Nanobody mutations at a strand and helix of a plant SUMO

The target was a small ubiquitin-related modifier (SUMO) from green plants, a protein that cells attach to other proteins to regulate them.

Target sequence: MTNLPSAATTPVVEKKPAVHESSHVNLKVKSQDGTETPFKIKWTSPLEVLMREYCTQMSLELNSIVFLLDGRPIRAHQTPDQLEMEDGDLIDAMLHQTGGAII

The starting binder was a 126-residue nanobody: EVQLVESGGGLVQAGDSLRLSCTASGRTLSIYLTAWFRQAPGKEREFVSVIRASRGYTDYADSVRGRFSISADSAKNTVYLQMNSLKPEDTAVYYCAVDGYIIAADDIGFDDFDHWGQGTQVTVSS

Predicted structure:
Amino acid sequence: MTNLPSAATTPVVEKKPAVHESSHVNLKVKSQDGTETPFKIKWTSPLEVLMREYCTQMSLELNSIVFLLDGRPIRAHQTPDQLEMEDGDLIDAMLHQTGGAII
Amino acid sequence: EVQLVESGGGLVQAGDSLRLSCTASGRTLSIYLTAWFRQAPGKEREFVSVIRASRGYTDYADSVRGRFSISADSAKNTVYLQMNSLKPEDTAVYYCAVDGYIIAADDIGFDDFDHWGQGTQVTVSS
């Protein structure tokens, strides 16, 4: 198990992080109503982890949502590192209405 | 707005127990990292314990491991710190803090907490 530094952890004290210093990247997911929910995820984790957490928090089914970065769909296996994301990047969560378009 | 209110501090004897509470408004604590920190006079604030209740995750500073227990009551939006076998070295102001970001992972890493309570004094006399 990767350790959380249990004994040495204090509020960050004046350290200057390097470019990719934190193991986690801070992201926001914006719903169609404009609400932005802040999430953090490891740089190396597949974004499916974030997609599932978002859907859990919003009581949505994963297959009902398309997640977009800069207007392009994110694939579940892609990581923040692979997409060259940065702290504060915004992911759009869009409802996927496959049934409504047919009727 | 997010507000955190600590309570339960006091003056006790070495070996006694205390239970601290942190109740939040404006944020559901169970899905965020919530932590206890403490600051003794003349010392830097130090980490005590952390919980992410929705994932069953807890951790502790080595100095309190085995003596302190962190828990949550999601219905009351409250996190507790049960402090047993208290020592004079545990004397400090205890602060509750919550992370502003939902962790999207099973393993936990944290850098910073964006909301802090005002603190509750714990004094352990020998």

The site comprised the target strand from Thr37 to Lys42, nearby strand residues His24, Asn26 and Leu27, a helix bearing Val49, Leu50, Glu53, Thr56 and Gln57, and loop residues Ser23 and Ser59. Numbering runs sequentially along each chain, with no antibody scheme. All structures and outcomes here were computed, and none was measured. The starting nanobody could not be placed reliably on the target.

S54P/D106E gave a predicted gain over the start. The nanobody now had a defined position, with Pro54 in CDR2 grazing target Gln57 and Glu106 in CDR3 resting against target Val49. Proline may have stiffened its loop, and glutamate reaches farther than aspartate, but their contributions were not separated. This mutant became the best design so far.

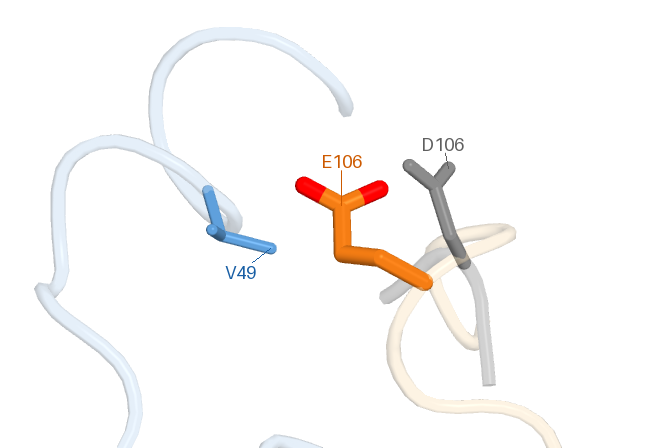
D106E beside target Val49, with the old side chain gray, the new one orange and target residues blue. These views use one predicted model apiece and draw its polar contacts as dashes; some don't hold up in repeat predictions, and the text doesn't count them.

Y32A/R55I/D107N was less likely to bind, by the model, and its position was uncertain. Tyr32 in CDR1 had lain against target Pro38, while Arg55 in CDR2 had hydrogen-bonded to target Ser59. Asp107 in CDR3 had contacted target His24, Lys42 and Ser45. The mutations removed a ring, a hydrogen-bond donor and a negative charge, any of which could have mattered.

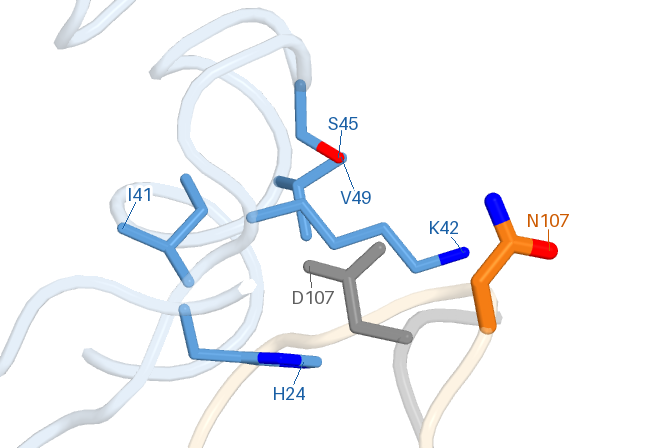
D107N overlaid on the earlier pose, near target His24, Lys42 and Ser45.

Y32L/D99W/D114R was strongly disfavored by the calculation. Asp99 and Asp114 in CDR3 had both formed salt bridges with target Lys40. Replacing them with a bulky ring and a positive charge probably left that lysine poorly matched, although the Tyr32 ring was also lost from target Pro38.

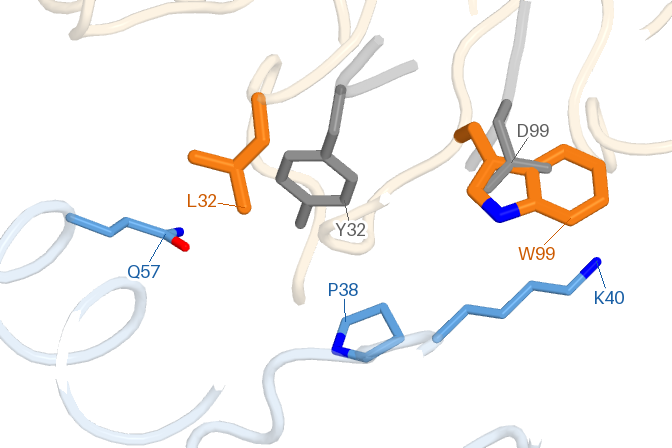
Y32L and D99W with target Pro38 and Lys40.

P54S/I103S was a poorer predicted binder, without a dependable placement. It reversed the proline mutation and put a small polar residue where CDR3 Ile103 had leaned on target Lys40. Lysine's hydrocarbon stem suits a nonpolar neighbor, so lost packing or a looser CDR2 could explain the result.

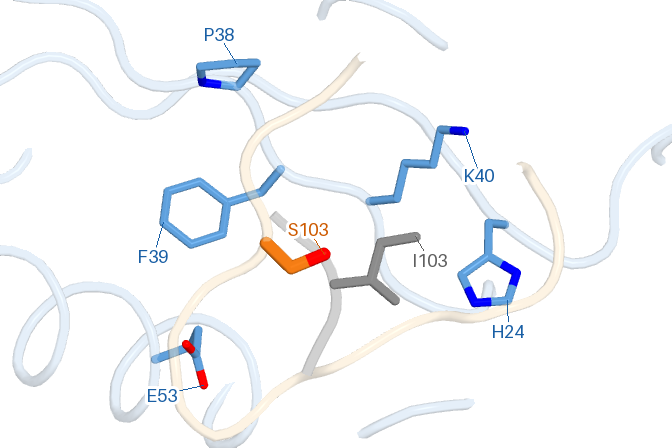
I103S overlaid on the earlier pose, near target Phe39 and Lys40.

Y101V/A104R brought a large predicted loss. Tyr101 in CDR3 had spread across target Asn26, Pro38, Phe39 and Lys40, a surface that valine could cover only partly. Ala104 had sat close to target Val49 and Glu53, where arginine may have been too large despite the nearby negative charge.

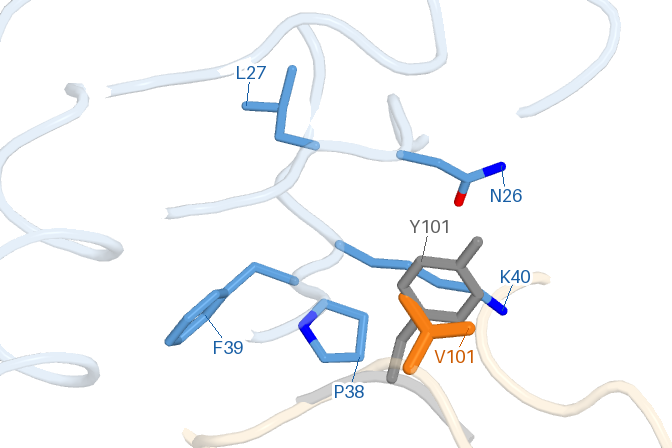
Y101V overlaid on the earlier pose, with target Asn26, Pro38, Phe39 and Lys40.

Y32R/R52A/I103F was much less likely to bind, by the model. Alanine could not maintain the salt bridge from CDR2 Arg52 to target Glu53. The residues facing target Pro38 and Lys40 also changed shape, so the salt bridge was only one candidate cause.

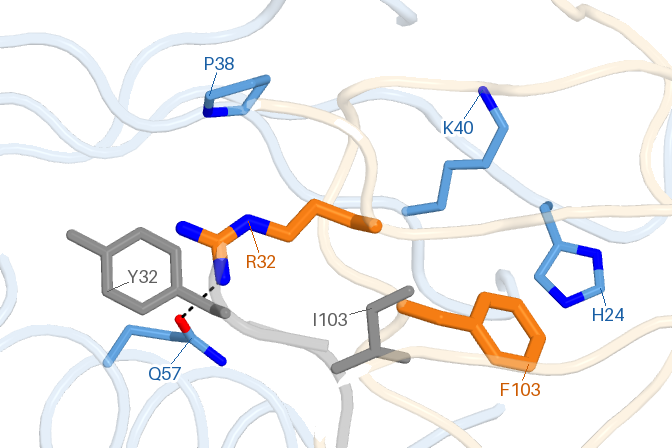
I103F and Y32R with target Pro38 and Lys40.

The calculation strongly disfavored D107P/D112N. Asp112 in CDR3 had hydrogen-bonded to target His24 and made a backbone hydrogen bond with target Lys40. The mutations removed negative charge near target Lys40 and Lys42, and proline may also have distorted the loop.

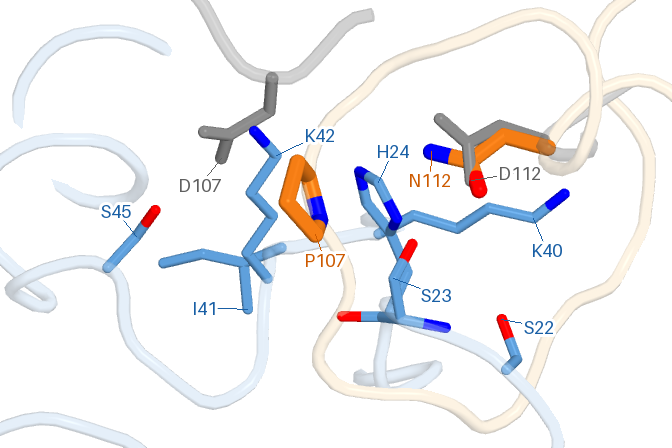
D107P and D112N overlaid on the earlier pose, near target His24, Lys40 and Lys42.

A53R/R55G/E106D was a far poorer predicted binder. Ala53 in CDR2 had just reached target Gln57, and arginine may have crowded that spot. Glycine removed the side chain that had contacted target Gln57 and Ser59, while Asp106 restored the shorter starting residue opposite target Val49.

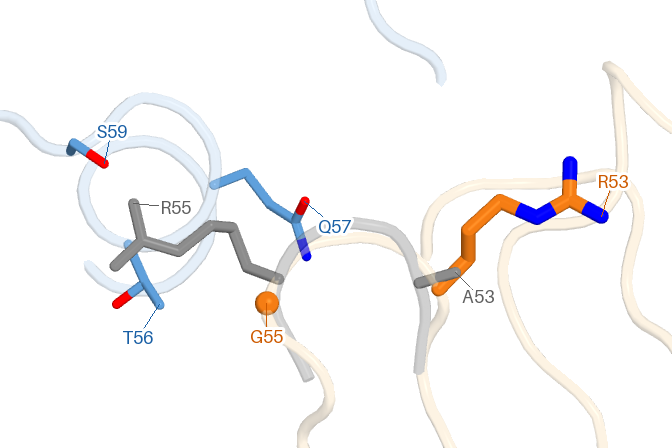
R55G and A53R overlaid on the earlier pose, near target Thr56, Gln57 and Ser59.

With D107F/D114F, the predicted loss was large. Phenylalanine could reproduce neither the hydrogen bond from Asp107 to target Ser45 nor the salt bridge from Asp114 to target Lys40. Aromatic bulk appeared a poor substitute for negative charge along this lysine-bearing strand.

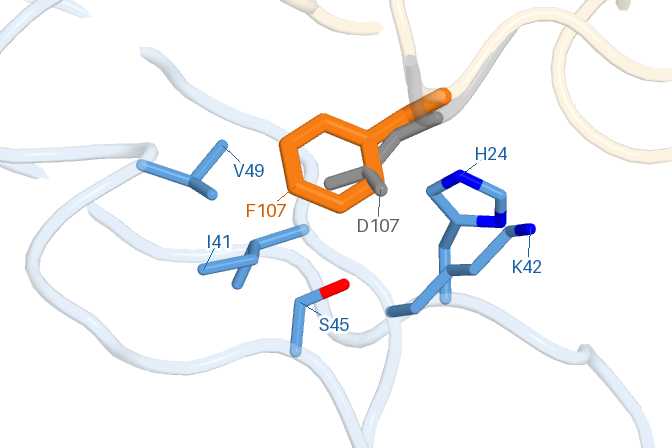
D107F overlaid on the earlier pose, near target His24, Lys42 and Ser45.

P54T/D107L/D111R was heavily disfavored by the calculation. Asp111 in CDR3 had only brushed target Ser23, so its direct contact explained little. Making this part of the loop more positive may have repelled the target's lysines, but Pro54 and the polar side chain of Asp107 were lost too.

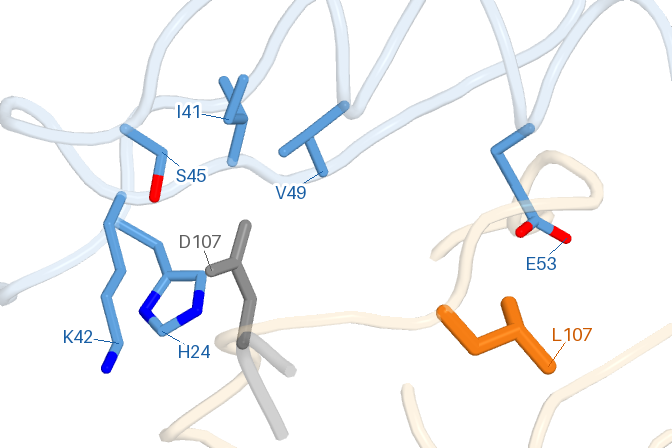
D107L overlaid on the earlier pose, near target His24, Lys42 and Ser45.

By the model, R52H/Y101Q was far less likely to bind. Histidine, shorter than arginine and mostly neutral, was unlikely to sustain the salt bridge to target Glu53. Glutamine also replaced the flat ring over target Pro38 and Phe39 with a flexible polar group.

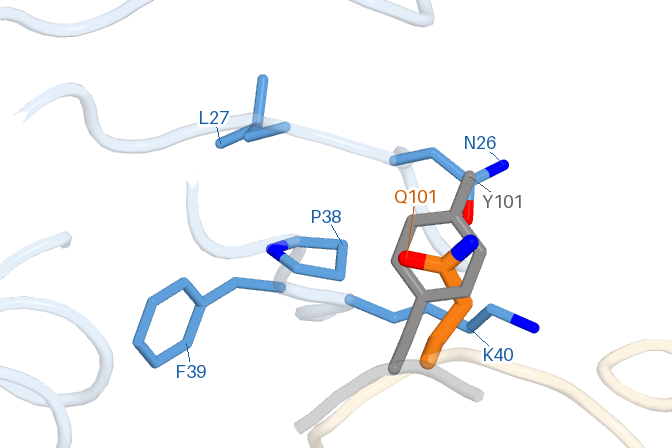
Y101Q with target Asn26, Pro38, Phe39 and Lys40.

Y32F/Y101F/I102E produced a large predicted loss. Both tyrosine mutations kept the ring, which made I102E the likeliest cause, though it was not tested alone. Ile102 in CDR3 had paired its backbone with that of target Pro38 and Lys40, and had nestled among target Phe39, Glu53 and Gln57. Glutamate would bring a negative charge into that partly nonpolar space, next to another glutamate.

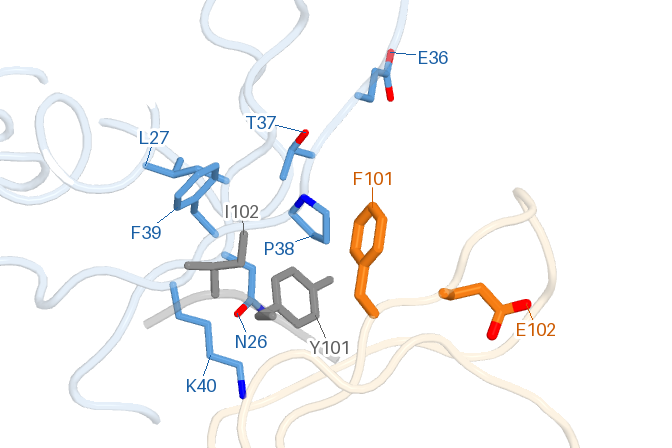
Y101F and I102E overlaid on the earlier pose, along target Thr37 to Lys40.

Y101A/E106V was favored by the calculation. Ala101 still met target Pro38 and Phe39 but no longer reached Asn26 or Lys40, and Val106 touched target Val49 only lightly. Elsewhere, binder Ala104 gained a backbone-to-backbone hydrogen bond with target Lys40 and settled against Ile41, while binder Tyr57 gained a hydrogen bond to target Ser59. Asp107 lost its contacts with target His24, Lys42 and Ser45. The benefit may therefore have come from CDR3 resettling along the strand, and neither the Tyr101 ring nor the Asp107 contacts proved indispensable. This became the best design so far.

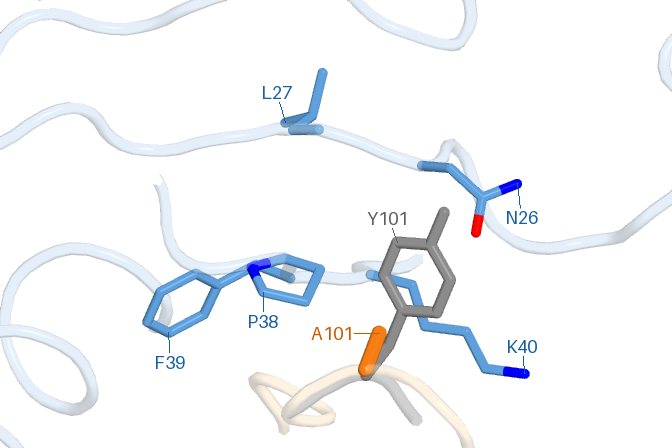
Y101A with target Asn26, Pro38, Phe39 and Lys40.

Y32K/A101D was a much poorer predicted binder. Tyr32 had by now lain against target Thr37 and Pro38, and Ala101 against target Pro38 and Phe39. Both replacements put charges on a patch with no opposite charge of its own, where shedding water would probably be costly.

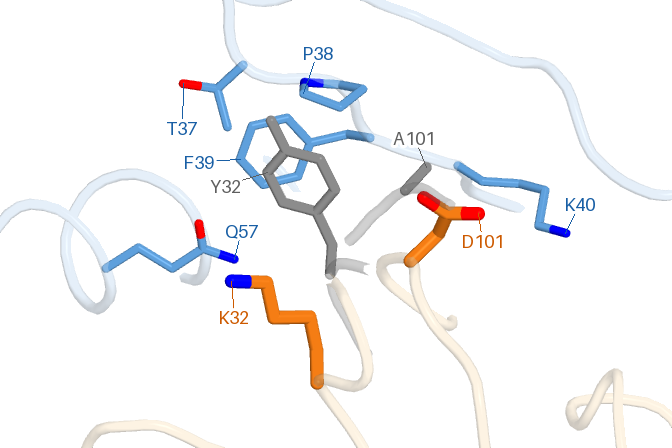
A101D and Y32K with target Thr37, Pro38 and Phe39.

A53L/G100L/A101Y was far less likely to bind, by the model. Ala53 had made a backbone hydrogen bond with target Gln57, and CDR3 Gly100 had skimmed target Pro38. Since tyrosine had already been accommodated at position 101, crowding or backbone strain from the leucines seemed the more plausible cause.

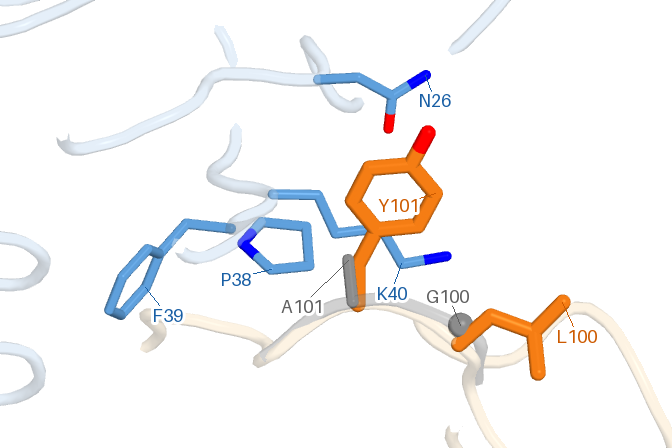
A101Y and G100L with target Asn26, Pro38, Phe39 and Lys40.

For I103T/A105R, the calculation gave a large predicted loss. Ile103 had made light contact with target Lys40 and Glu53, and Ala105 with target Val49. Such faint contacts did not readily explain the result, although both mutations added polarity where CDR3 ran between the strand and helix.

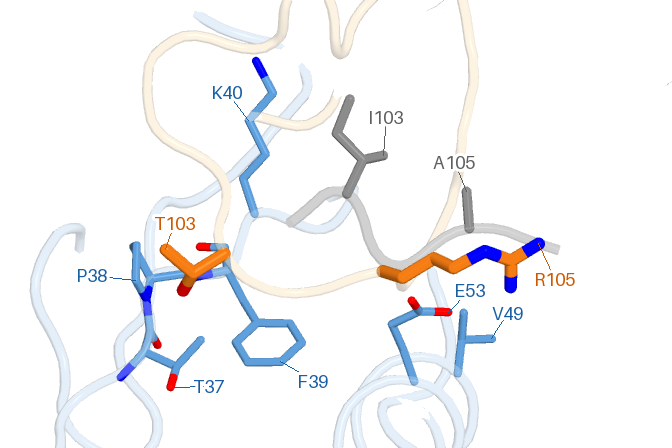
I103T and A105R overlaid on the earlier pose, near target Lys40, Val49 and Glu53.

L33V/Y57R/A101Y was a far better predicted binder. In CDR2, Tyr57 had hydrogen-bonded to target Ser59 and the Thr56 backbone, and lain against Thr56 and Gln57. Arg57 kept contact with Thr56 and formed a salt bridge with target Glu53. Restored Tyr101 again covered target Asn26, Pro38, Phe39 and Lys40, while CDR1 position 33 made no steady target contact before or after. Charge pairing and wider packing plausibly both helped, but no mutation was isolated. This mutant became the best design so far.

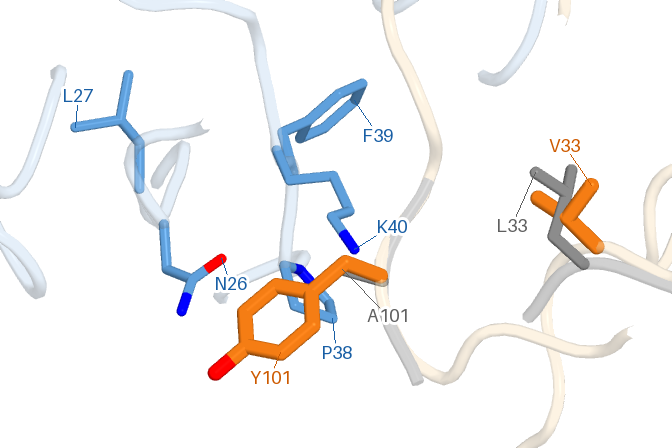
A101Y and L33V with target Asn26, Pro38, Phe39 and Lys40.

R55L/A105F was strongly disfavored by the calculation, and the nanobody lost its defined position. Leucine could not supply the hydrogen bond from Arg55 to target Ser59, and phenylalanine may have been too bulky where Ala105 had grazed target Val49.

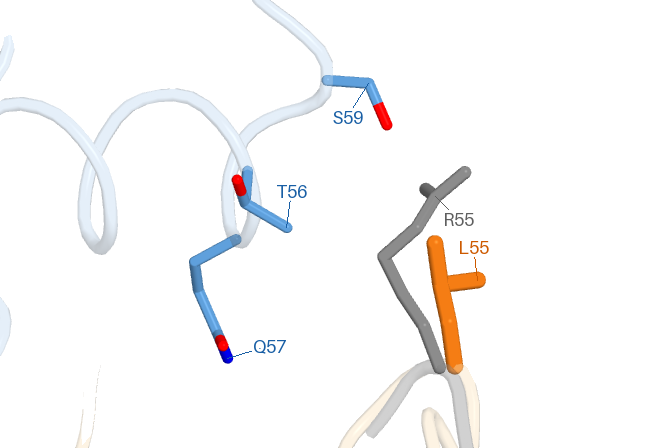
R55L overlaid on the earlier pose, near target Thr56, Gln57 and Ser59.

The best design overall was thus the L33V/Y57R/A101Y mutant, which differed from the start by L33V/S54P/Y57R/D106V. It had a confidently modelled interface and was much more likely to bind than the start, by the model.

Final sequence: EVQLVESGGGLVQAGDSLRLSCTASGRTLSIYVTAWFRQAPGKEREFVSVIRAPRGRTDYADSVRGRFSISADSAKNTVYLQMNSLKPEDTAVYYCAVDGYIIAAVDIGFDDFDHWGQGTQVTVSS

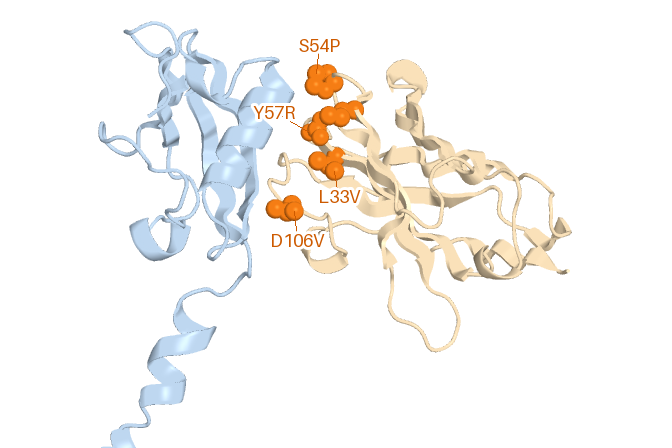
The final complex, with the target pale blue, the binder pale orange and side chains that differ from the start as orange spheres.

Overall, the predictions favored a CDR3 that paired its backbone with the target strand, through Ile102 at target Pro38 and Lys40 and through Ala104 at target Lys40. Nonpolar side chains suited this stretch: Ile102 between target Phe39 and the helix, Ile103 along target Lys40, and the small Ala104 against target Ile41, Val49 and Leu50. Binder Tyr32 and Tyr101 covered the surface around target Pro38, although alanine was tolerated at 101.

Around this core, the predictions favored complementary charges. Binder Asp99 and Asp114 paired with target Lys40, Asp111 paired with target Lys42, and Asp112 hydrogen-bonded to target His24. On the helix side, binder Arg52 and Arg57 paired with target Glu53, while Arg55 hydrogen-bonded to target Ser59 and the Ala53 backbone to target Gln57.

The predictions argued against removing those CDR3 aspartates or CDR2 arginines, placing charges at binder positions 32, 101 or 102, and adding bulk at 53, 100, 104 or 105. Because every mutant combined mutations, these preferences remained inferences about individual positions.